# Helix substitutions in a minibinder for a DUF7007 domain-containing protein

The site on this target poses a mixed chemical problem. Broad aromatic and oily side chains sit close to acidic and basic ones, so a binder must bury greasy surface without stranding a charge or setting it beside its like. The target is a DUF7007 domain-containing protein from Rhizobium, and the binder is a 77-residue minibinder. All structures and outcomes reported here were computed with a prediction model; none was measured at the bench.

Target sequence: MAVIYADGIVFHMTSGHGGLHLSADRNTKVHPLLRKDTPWYEEDCEWTIVAVTFPDLFTAYERSMAEKTVRNIWPYAWEMIHGCVLAEGESWAKDRRAFD

Starting binder sequence: SRRKRLEYLYYAFEGFLESVQSIYQAVQKLLEKKLEAAAGNPEEAQKYKRQIIRLRMLFKTLIRDKIFEFELAVRKL

Computed backbone of the complex, before any changes:
């Protein structure tokens, strides 16, 4: 199954696996600290990178979830992009490193 | 005790996963039936395909977020 989200953004799905495929032009719009070195953004969390890059293609709820997910998984990228420091409880990956 | 608290966390986590998976599977099955019924209407079929995909992404992200919460809770014990 394939569903066109927009020009250059297509979701592809098999029975057990799926993801968003970005054209080269679309992929260059993704911030370098979040950009994959393939055109594929997995459905289980990496779609949130696409959602924060092209928010007009997603609902307000999806955008809110995507921002939370990017902070949770890629806190360094988030901090560098937004010029901030994430506090305790704001990022799973950052909080987990503090336990290490 | 620490072990008793860990057992409660596992029990609650498993209960949440079972409930959310059951709801997700029921809604996805319903949407798949609606998609099949829309076979002669490309615009309507595209609508249900988008809903199936969006629900799937949201469900998987919700589960991952819950796993994150559980893992941190265990580490804090």
């Amino acid at each position: 199954m394939a569903v066109i989200y927009a020009d250059g953004i297509v979701f592809h799905m098999t029975s057990g696996h799926g993801g968003l495929h970005l054209s080269a032009d679309r992929n260059t719009k993704v911030h370098p600290l979040l950009r994959k070195d393939t055109p594929w953004y997995e459905e289980d969390c990496e779609w949130t990178i696409v959602a924060v890059t092209f928010p007009d293609l997603f609902t307000a709820y999806e955008r809110s979830m995507a921002e939370k997910t990017v902070r949770n998984i890629w806190p360094y990228a988030w901090e560098m992009i937004h010029g901030c420091v994430l506090a305790e409880g704001e990022s799973w990956a950052k909080d987990r490193r503090a336990f290490d | 005790s620490r072990r008793k608290r860990l057992e409660y966390l596992y029990y609650a986590f498993e209960g949440f996963l079972e409930s959310v998976q059951s709801i997700y599977q029921a809604v996805q099955k319903l949407l798949e039936k609606k998609l099949e019924a829309a076979a002669g209407n490309p615009e309507e079929a595209q609508k249900y395909k988008r809903q199936i995909i969006r629900l799937r992404m949201l469900f998987k992200t919700l589960i991952r977020d819950k796993i994150f919460e559980f893992e941190l809770a265990v580490r804090k014990l």

In the starting model, the binder's second helix supplied the interface. At one end, Lys49 and Ile53 lay against target Val3. In the middle, Met57 covered target Phe11 and Trp47, Leu58 covered Tyr61 and Met65, and Arg54, Arg56 and Lys60 paired with target acids. At the far end, Phe68 and Leu72 met target Trp92, while Arg75 and Lys76 lay on Phe99. Each trial below was compared with the incumbent, the best design so far.

Trial 1. The substitution was Glu71 to Pro, near the far end of the helix. It ranked about level with the starting design, which stayed the incumbent. Glu71 had only grazed target Trp92, and Pro71 made no steady contact. Nearby, binder Asp65 gained hydrogen bonds to target Asn72 and Trp92, and Glu69 moved onto Trp92, while Phe68 lost Ile73. The small change plausibly reflects how little Glu71 had contributed.

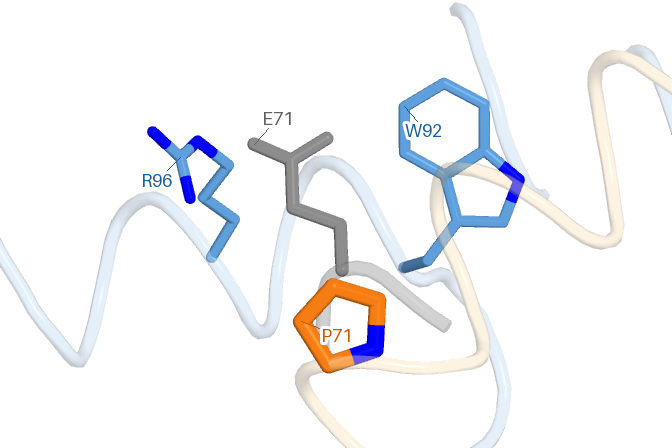
Glu71 to Pro with target Trp92 and Arg96; the old side chain is gray, the new one orange and the target's residues blue. Dashes in these pictures mark polar contacts in a single prediction; the description keeps to bonds found in a majority of the models.

Trial 2. Ile52 to Ala and Met57 to Gln were introduced together. The pair ranked worse, and the incumbent stayed. Ile52 had made slight contact with target Met13, which Ala52 lost. Gln57 gained a hydrogen bond to target Tyr5 and kept Glu43 and Trp47, but gave up Phe11. A polar amide is probably a poorer partner for that aromatic ring than methionine, though the two substitutions were not separated.

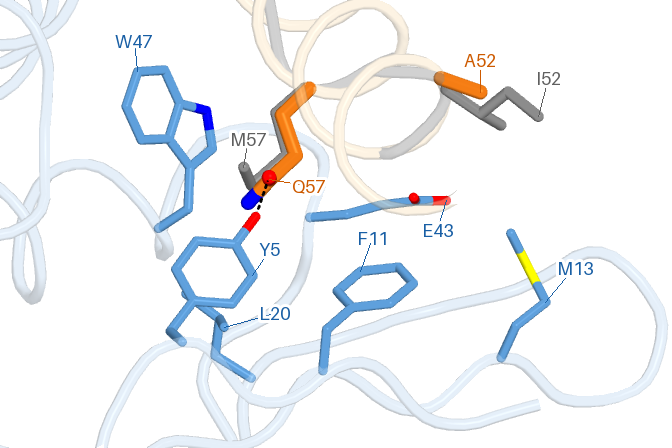
Met57 to Gln and Ile52 to Ala with target Tyr5, Phe11, Met13, Leu20, Glu43 and Trp47.

Trial 3. Arg50 to His and Ile53 to Val were combined near the start of the helix. Together they were predicted to improve binding, and the double variant became the incumbent. Arg50 had scarcely met target Val3; His50 lay on Val3 and Tyr5 and hydrogen-bonded to the backbone of Ile4. Val53 kept Val3 and Phe11 and added Tyr5, which binder Arg54 now also touched. The fuller contact with Tyr5 may explain the gain, but credit belongs to the pair.

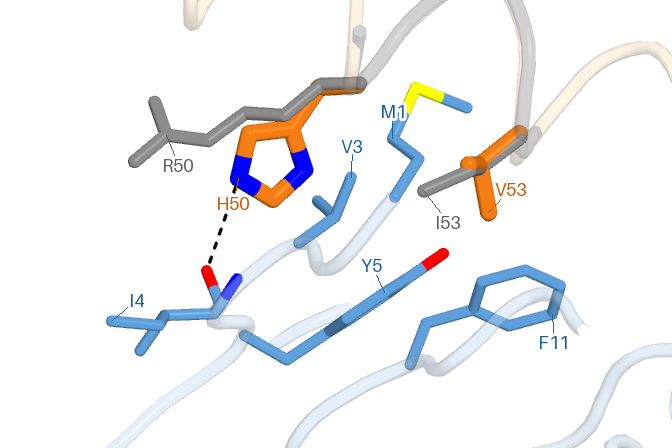
Ile53 to Val and Arg50 to His with target Met1, Val3, Ile4, Tyr5 and Phe11.

Trial 4. Arg54 to Gln was joined with Leu58 to Asp. The result ranked far worse, leaving the incumbent in place. Leu58 had covered target Trp47, Tyr61, Glu62 and Met65; Asp58 kept only Glu62, an acid facing an acid. Gln54 still touched Glu62 but lost the salt bridge to it, the hydrogen bond to Leu57's backbone and the contact with Tyr5. His50 also lost its bond to Ile4. Like charges at position 58 probably contributed to the drop.

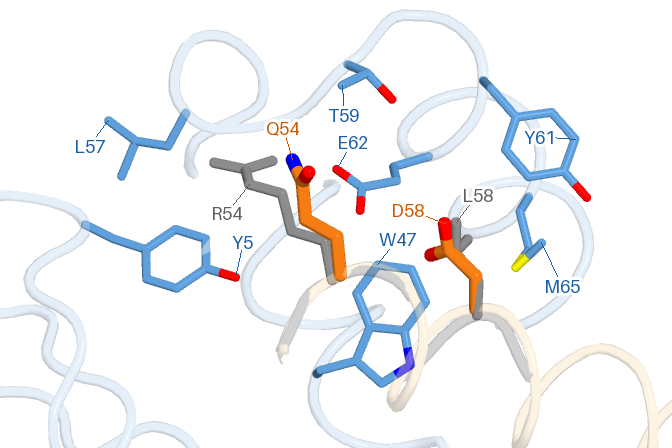
Leu58 to Asp and Arg54 to Gln with target Tyr5, Trp47, Leu57, Thr59, Tyr61, Glu62 and Met65.

Trial 5. Three substitutions came together: Gln46 to Asn, Arg56 to His and Glu71 to Arg. The combination was predicted to impair binding, and the incumbent held. His56 stayed on target Met13 and Glu43 but had a hydrogen bond to Glu43 where Arg56 had a salt bridge. Glu71 had been paired with target Arg96; Arg71, carrying the same charge as Arg96, made no steady contact. Asn46 lost only a faint touch on Ala2. Weakened charge pairing is a reasonable explanation, with no way to divide the blame.

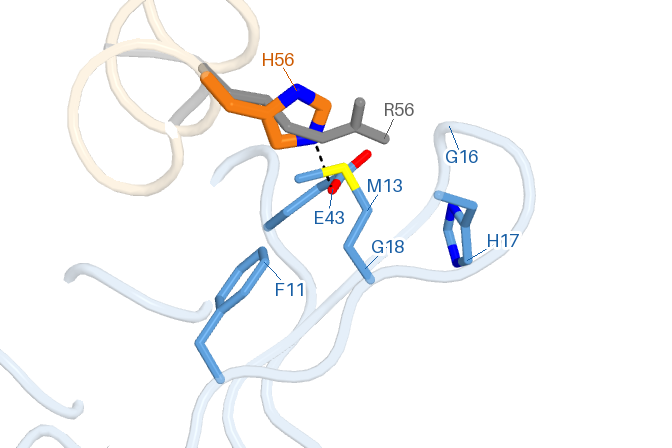
Arg56 to His with target Phe11, Met13, Gly16, His17, Gly18 and Glu43.

Trial 6. Leu58 to Glu was paired with Phe68 to Val. This design ranked worse than the incumbent, which was retained. Glu58 kept target Tyr61 and Glu62 but lost Trp47 and Met65, and its charge matched that of Glu62. Val68 still met Trp92, but lost Ile73 and the backbone hydrogen bond that Phe68 had made to Trp92. An acid near Glu62 again looks unfavorable, although the smaller side chain at 68 may have mattered too.

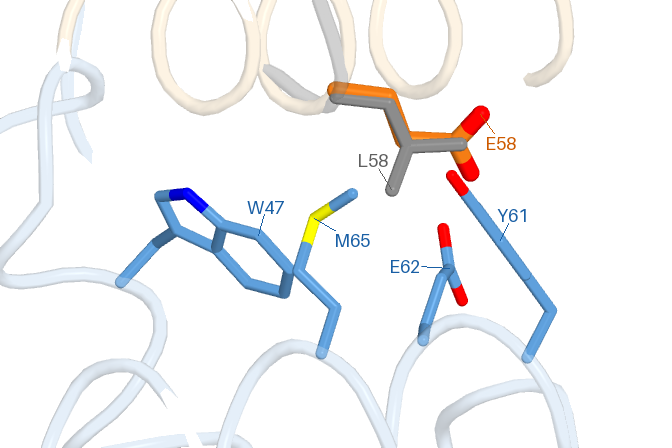
Leu58 to Glu with target Trp47, Tyr61, Glu62 and Met65.

Trial 7. Arg54 to Gly, Glu71 to Met and Lys76 to Val were made at once. Predicted binding was essentially unchanged, and the incumbent stayed. Gly54 only brushed target Tyr5 and Glu62, losing the salt bridge, and Met71 lost the pairing with Arg96. Val76 still lay on Phe99. Binder Met57 gained a backbone hydrogen bond to Trp47, and Glu69 a salt bridge with Lys68. These gains may have offset the losses, but the contacts do not settle it.

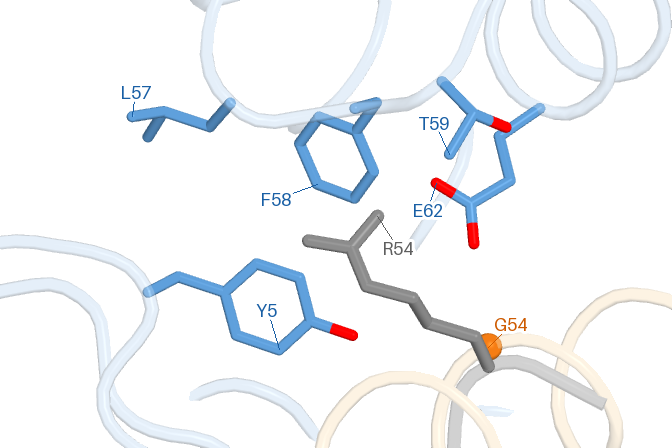
Arg54 to Gly with target Tyr5, Leu57, Phe58, Thr59 and Glu62.

Trial 8. Val53 to Phe and Leu72 to Val were tested as a pair. They were predicted to diminish binding, so the incumbent remained. Phe53 kept target Val3, Tyr5 and Phe11. Leu72 had packed against Trp92, Asp95, Arg96 and Phe99, whereas Val72 only skimmed Trp92 and Phe99. The shorter side chain at 72 probably covered too little surface, but a cost from the larger ring at 53 cannot be excluded.

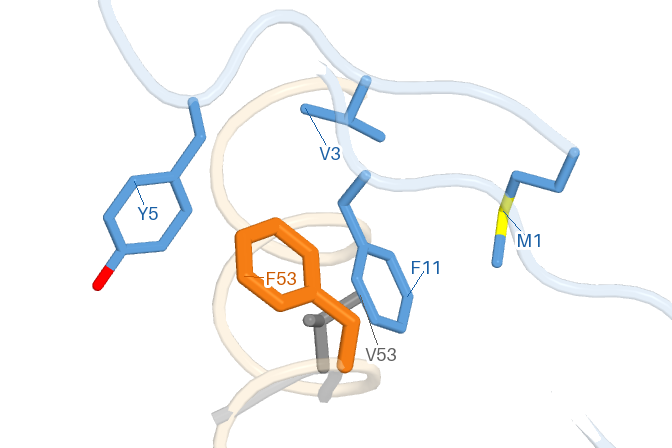
Val53 to Phe with target Met1, Val3, Tyr5 and Phe11.

Trial 9. Lys60 to Ser was tried alone. It ranked worse, and the incumbent kept its place. Lys60 had touched target Glu43 and Asp44 and formed a salt bridge with Glu43; Ser60 reached only Asp44. Farther along, the salt bridges from binder Glu71 to Arg96 and from Arg75 to Asp100 also disappeared. In this background, the lost charge pairing may have contributed.

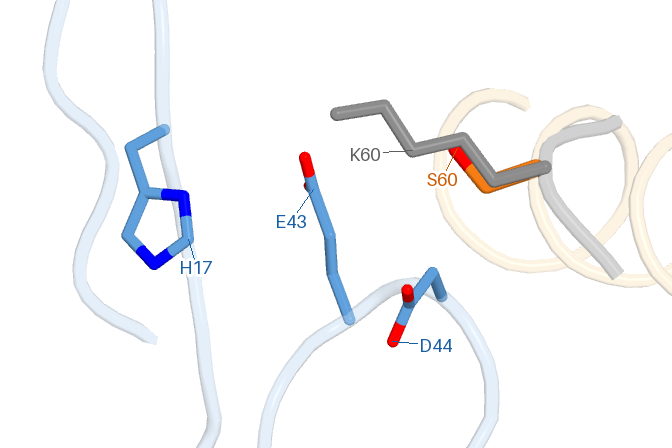
Lys60 to Ser with target His17, Glu43 and Asp44.

Trial 10. The substitutions were Arg54 to Phe, Asp65 to Gln and Lys76 to His. As a set they ranked worse, and the incumbent was unchanged. Phe54 packed against target Tyr61 and Glu62 but lost Tyr5, the salt bridge and the bond to Leu57's backbone. Gln65 gained a hydrogen bond to Thr69 and contact with Trp92, and His76 kept Phe99. Binder Thr61 lost Met65 and its bond to Asp44's backbone. Since Gly54 had also given up the salt bridge without clear harm, that loss alone does not explain the result.

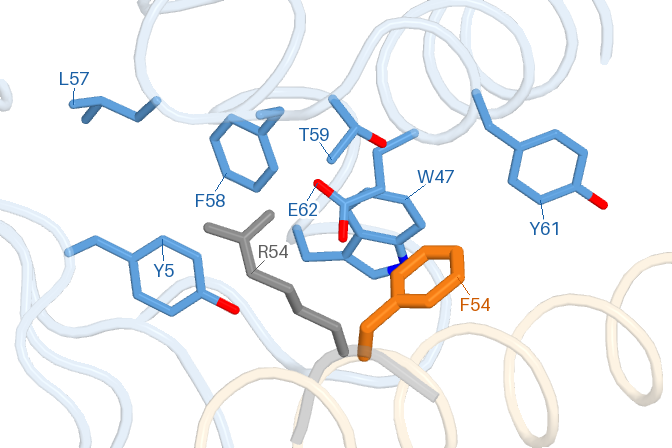
Arg54 to Phe with target Tyr5, Trp47, Leu57, Phe58, Thr59, Tyr61 and Glu62.

Trial 11. Arg54 to Gln, Met57 to Glu and Leu72 to Ile were combined. The triple variant ranked far worse, and the incumbent survived. The model could not place it reliably on the target, so its new contacts cannot be read. In the incumbent, Met57 lay against target Phe11, Glu43 and Trp47. An acid there would probably suit neither the aromatic rings nor Glu43, but the separate effects remain unknown.

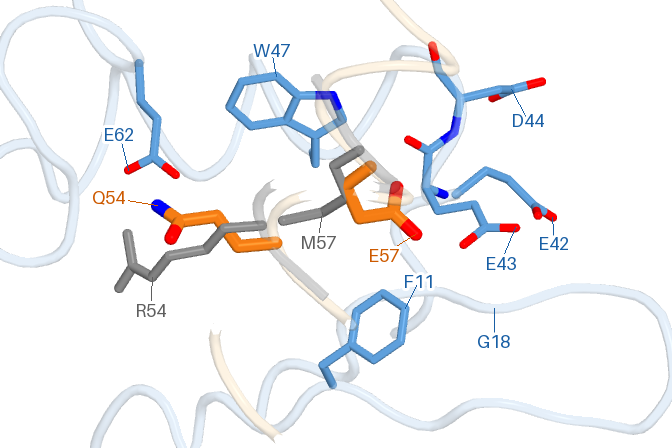
Arg54 to Gln and Met57 to Glu, laid onto the earlier design's pose, with target Phe11, Gly18, Glu42, Glu43, Asp44, Trp47 and Glu62.

Trial 12. Lys60 to Ala was coupled with Asp65 to Glu. The pair ranked about even with the incumbent, which stayed. Ala60 still touched target Glu43 and Asp44 but lost the salt bridge. Glu65 gained a hydrogen bond to Thr69 and packed against Thr69 and Trp92, where Asp65 had made only slight contacts. The gains at 65 may have balanced the loss at 60.

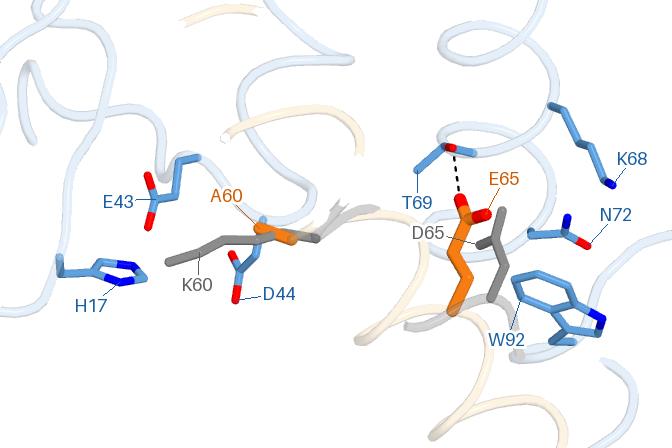
Lys60 to Ala and Asp65 to Glu with target His17, Glu43, Asp44, Lys68, Thr69, Asn72 and Trp92.

Trial 13. Arg75 to Leu was made by itself. It was predicted to boost binding and became the incumbent. Arg75 had touched target Phe99 and paired with Asp100, but lay close to the like-charged Arg96. Leu75 kept Phe99 and gave up the charge interactions, while binder Lys60 gained a salt bridge with Asp44. An oily side chain beside Phe99, free of repulsion from Arg96, is the likely reason.

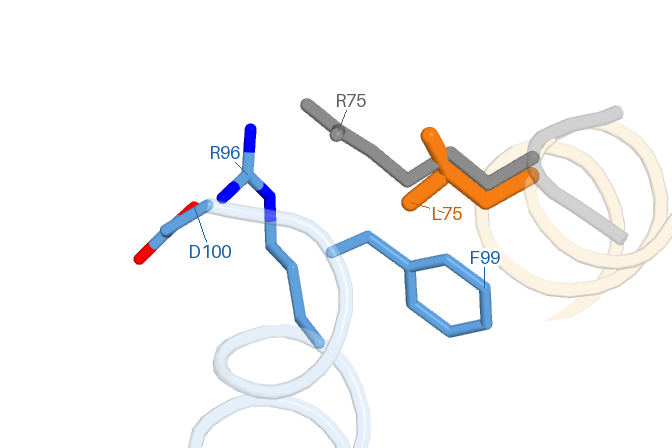
Arg75 to Leu with target Arg96, Phe99 and Asp100.

Trial 14. Leu75 to Trp followed at the same position, again alone. It ranked far worse, and the Leu75 design remained the incumbent. Trp75 packed against target Arg96 instead of Phe99, and binder Val53 lost Tyr5. New contacts from Arg64 to Cys45 and from Glu69 to Lys68 did not compensate. The larger side chain was probably too bulky to keep leucine's place on Phe99.

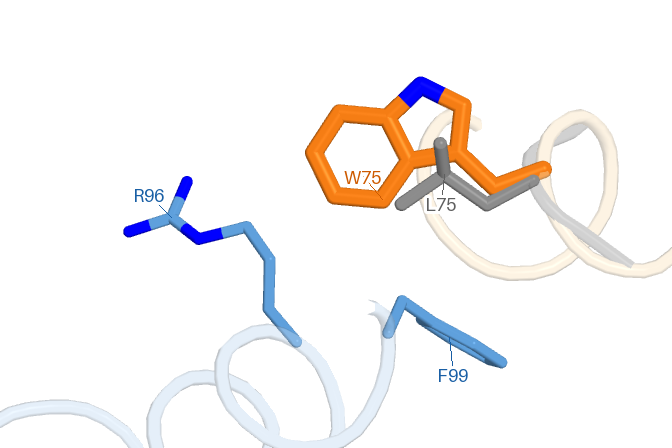
Leu75 to Trp with target Arg96 and Phe99.

Trial 15. Leu58 to Gln, Thr61 to Val and Lys76 to Arg were introduced together. The trio ranked better and became the incumbent. Gln58 kept target Tyr61, Glu62 and Met65 and added a hydrogen bond to Glu62, though it lost Trp47. Val61 kept Trp47 and Met65 but lost Thr61's hydrogen bonds to Trp47 and Asp44's backbone. Arg76 stayed on Phe99. Neutral glutamine's ability to bond with Glu62 without repelling it may have helped, but the three were not separated.

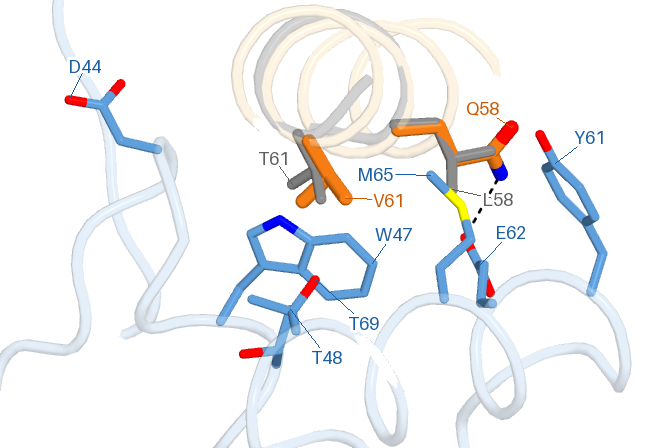
Thr61 to Val and Leu58 to Gln with target Asp44, Trp47, Thr48, Tyr61, Glu62, Met65 and Thr69.

Trial 16. Lys29 to Ala, on the first helix, was combined with Lys60 to Ser. The outcome was near parity, and the incumbent stood. Residue 29 had no steady target contact before or after. Ser60 kept target Asp44 but lost the salt bridges to Glu43 and Asp44, and binder Arg56 no longer packed against Glu43. The contacts do not show why serine was tolerated here after ranking worse in trial 9.

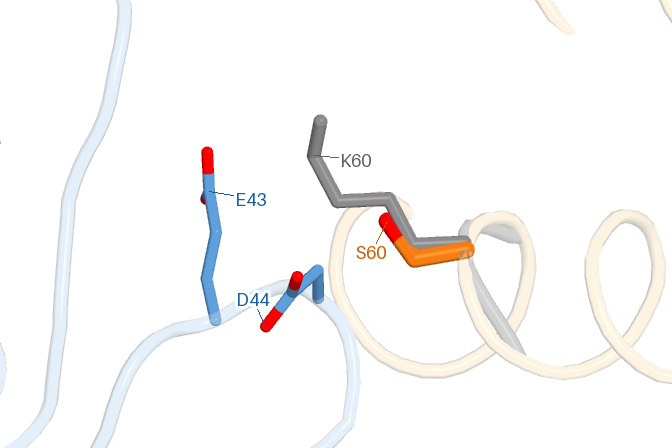
Lys60 to Ser with target Glu43 and Asp44.

The best design overall was the one from trial 15, which ranked far better than the start and had a confidently modelled interface. It carries His50, Val53, Gln58, Val61, Leu75 and Arg76.

Final binder sequence: SRRKRLEYLYYAFEGFLESVQSIYQAVQKLLEKKLEAAAGNPEEAQKYKHQIVRLRMQFKVLIRDKIFEFELAVLRL

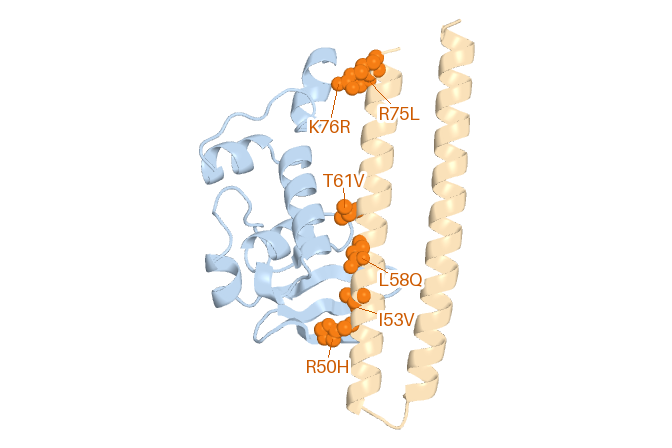
The whole final complex, with the target pale blue, the binder pale orange and the side chains that differ from the start shown as orange spheres.

What this target wants, according to the predictions, is one helix that matches oily surface with oily side chains and keeps acids away from target acids. The clearest lesson is at position 75, where single substitutions favored leucine against Phe99 over both arginine and the much larger tryptophan.

Position 58 should avoid acids: Asp and Glu beside target Glu62 both appeared in weaker designs, while neutral Gln appeared in a stronger one, always with other changes. Methionine at 57 suits Phe11 and Trp47; Gln and Glu there came only in losing combinations. Phe68 and Leu72 cover Trp92, and the designs that shortened them ranked worse, again in company. His50 and Val53 are favored as a pair near Val3 and Tyr5, and Val61 fits between Trp47 and Met65 in the best design.

Basic residues suit the acidic patches, but not equally firmly. Arg56 pairs with Glu43, and its one replacement came in a weaker combination. Arg54 pairs with Glu62, yet glycine was tolerated there in one combination. Lys60 pairs with Glu43 and Asp44, but its replacement was costly in one background and nearly neutral in others. Position 76 kept its contact with Phe99 through every change, so its preference remains open.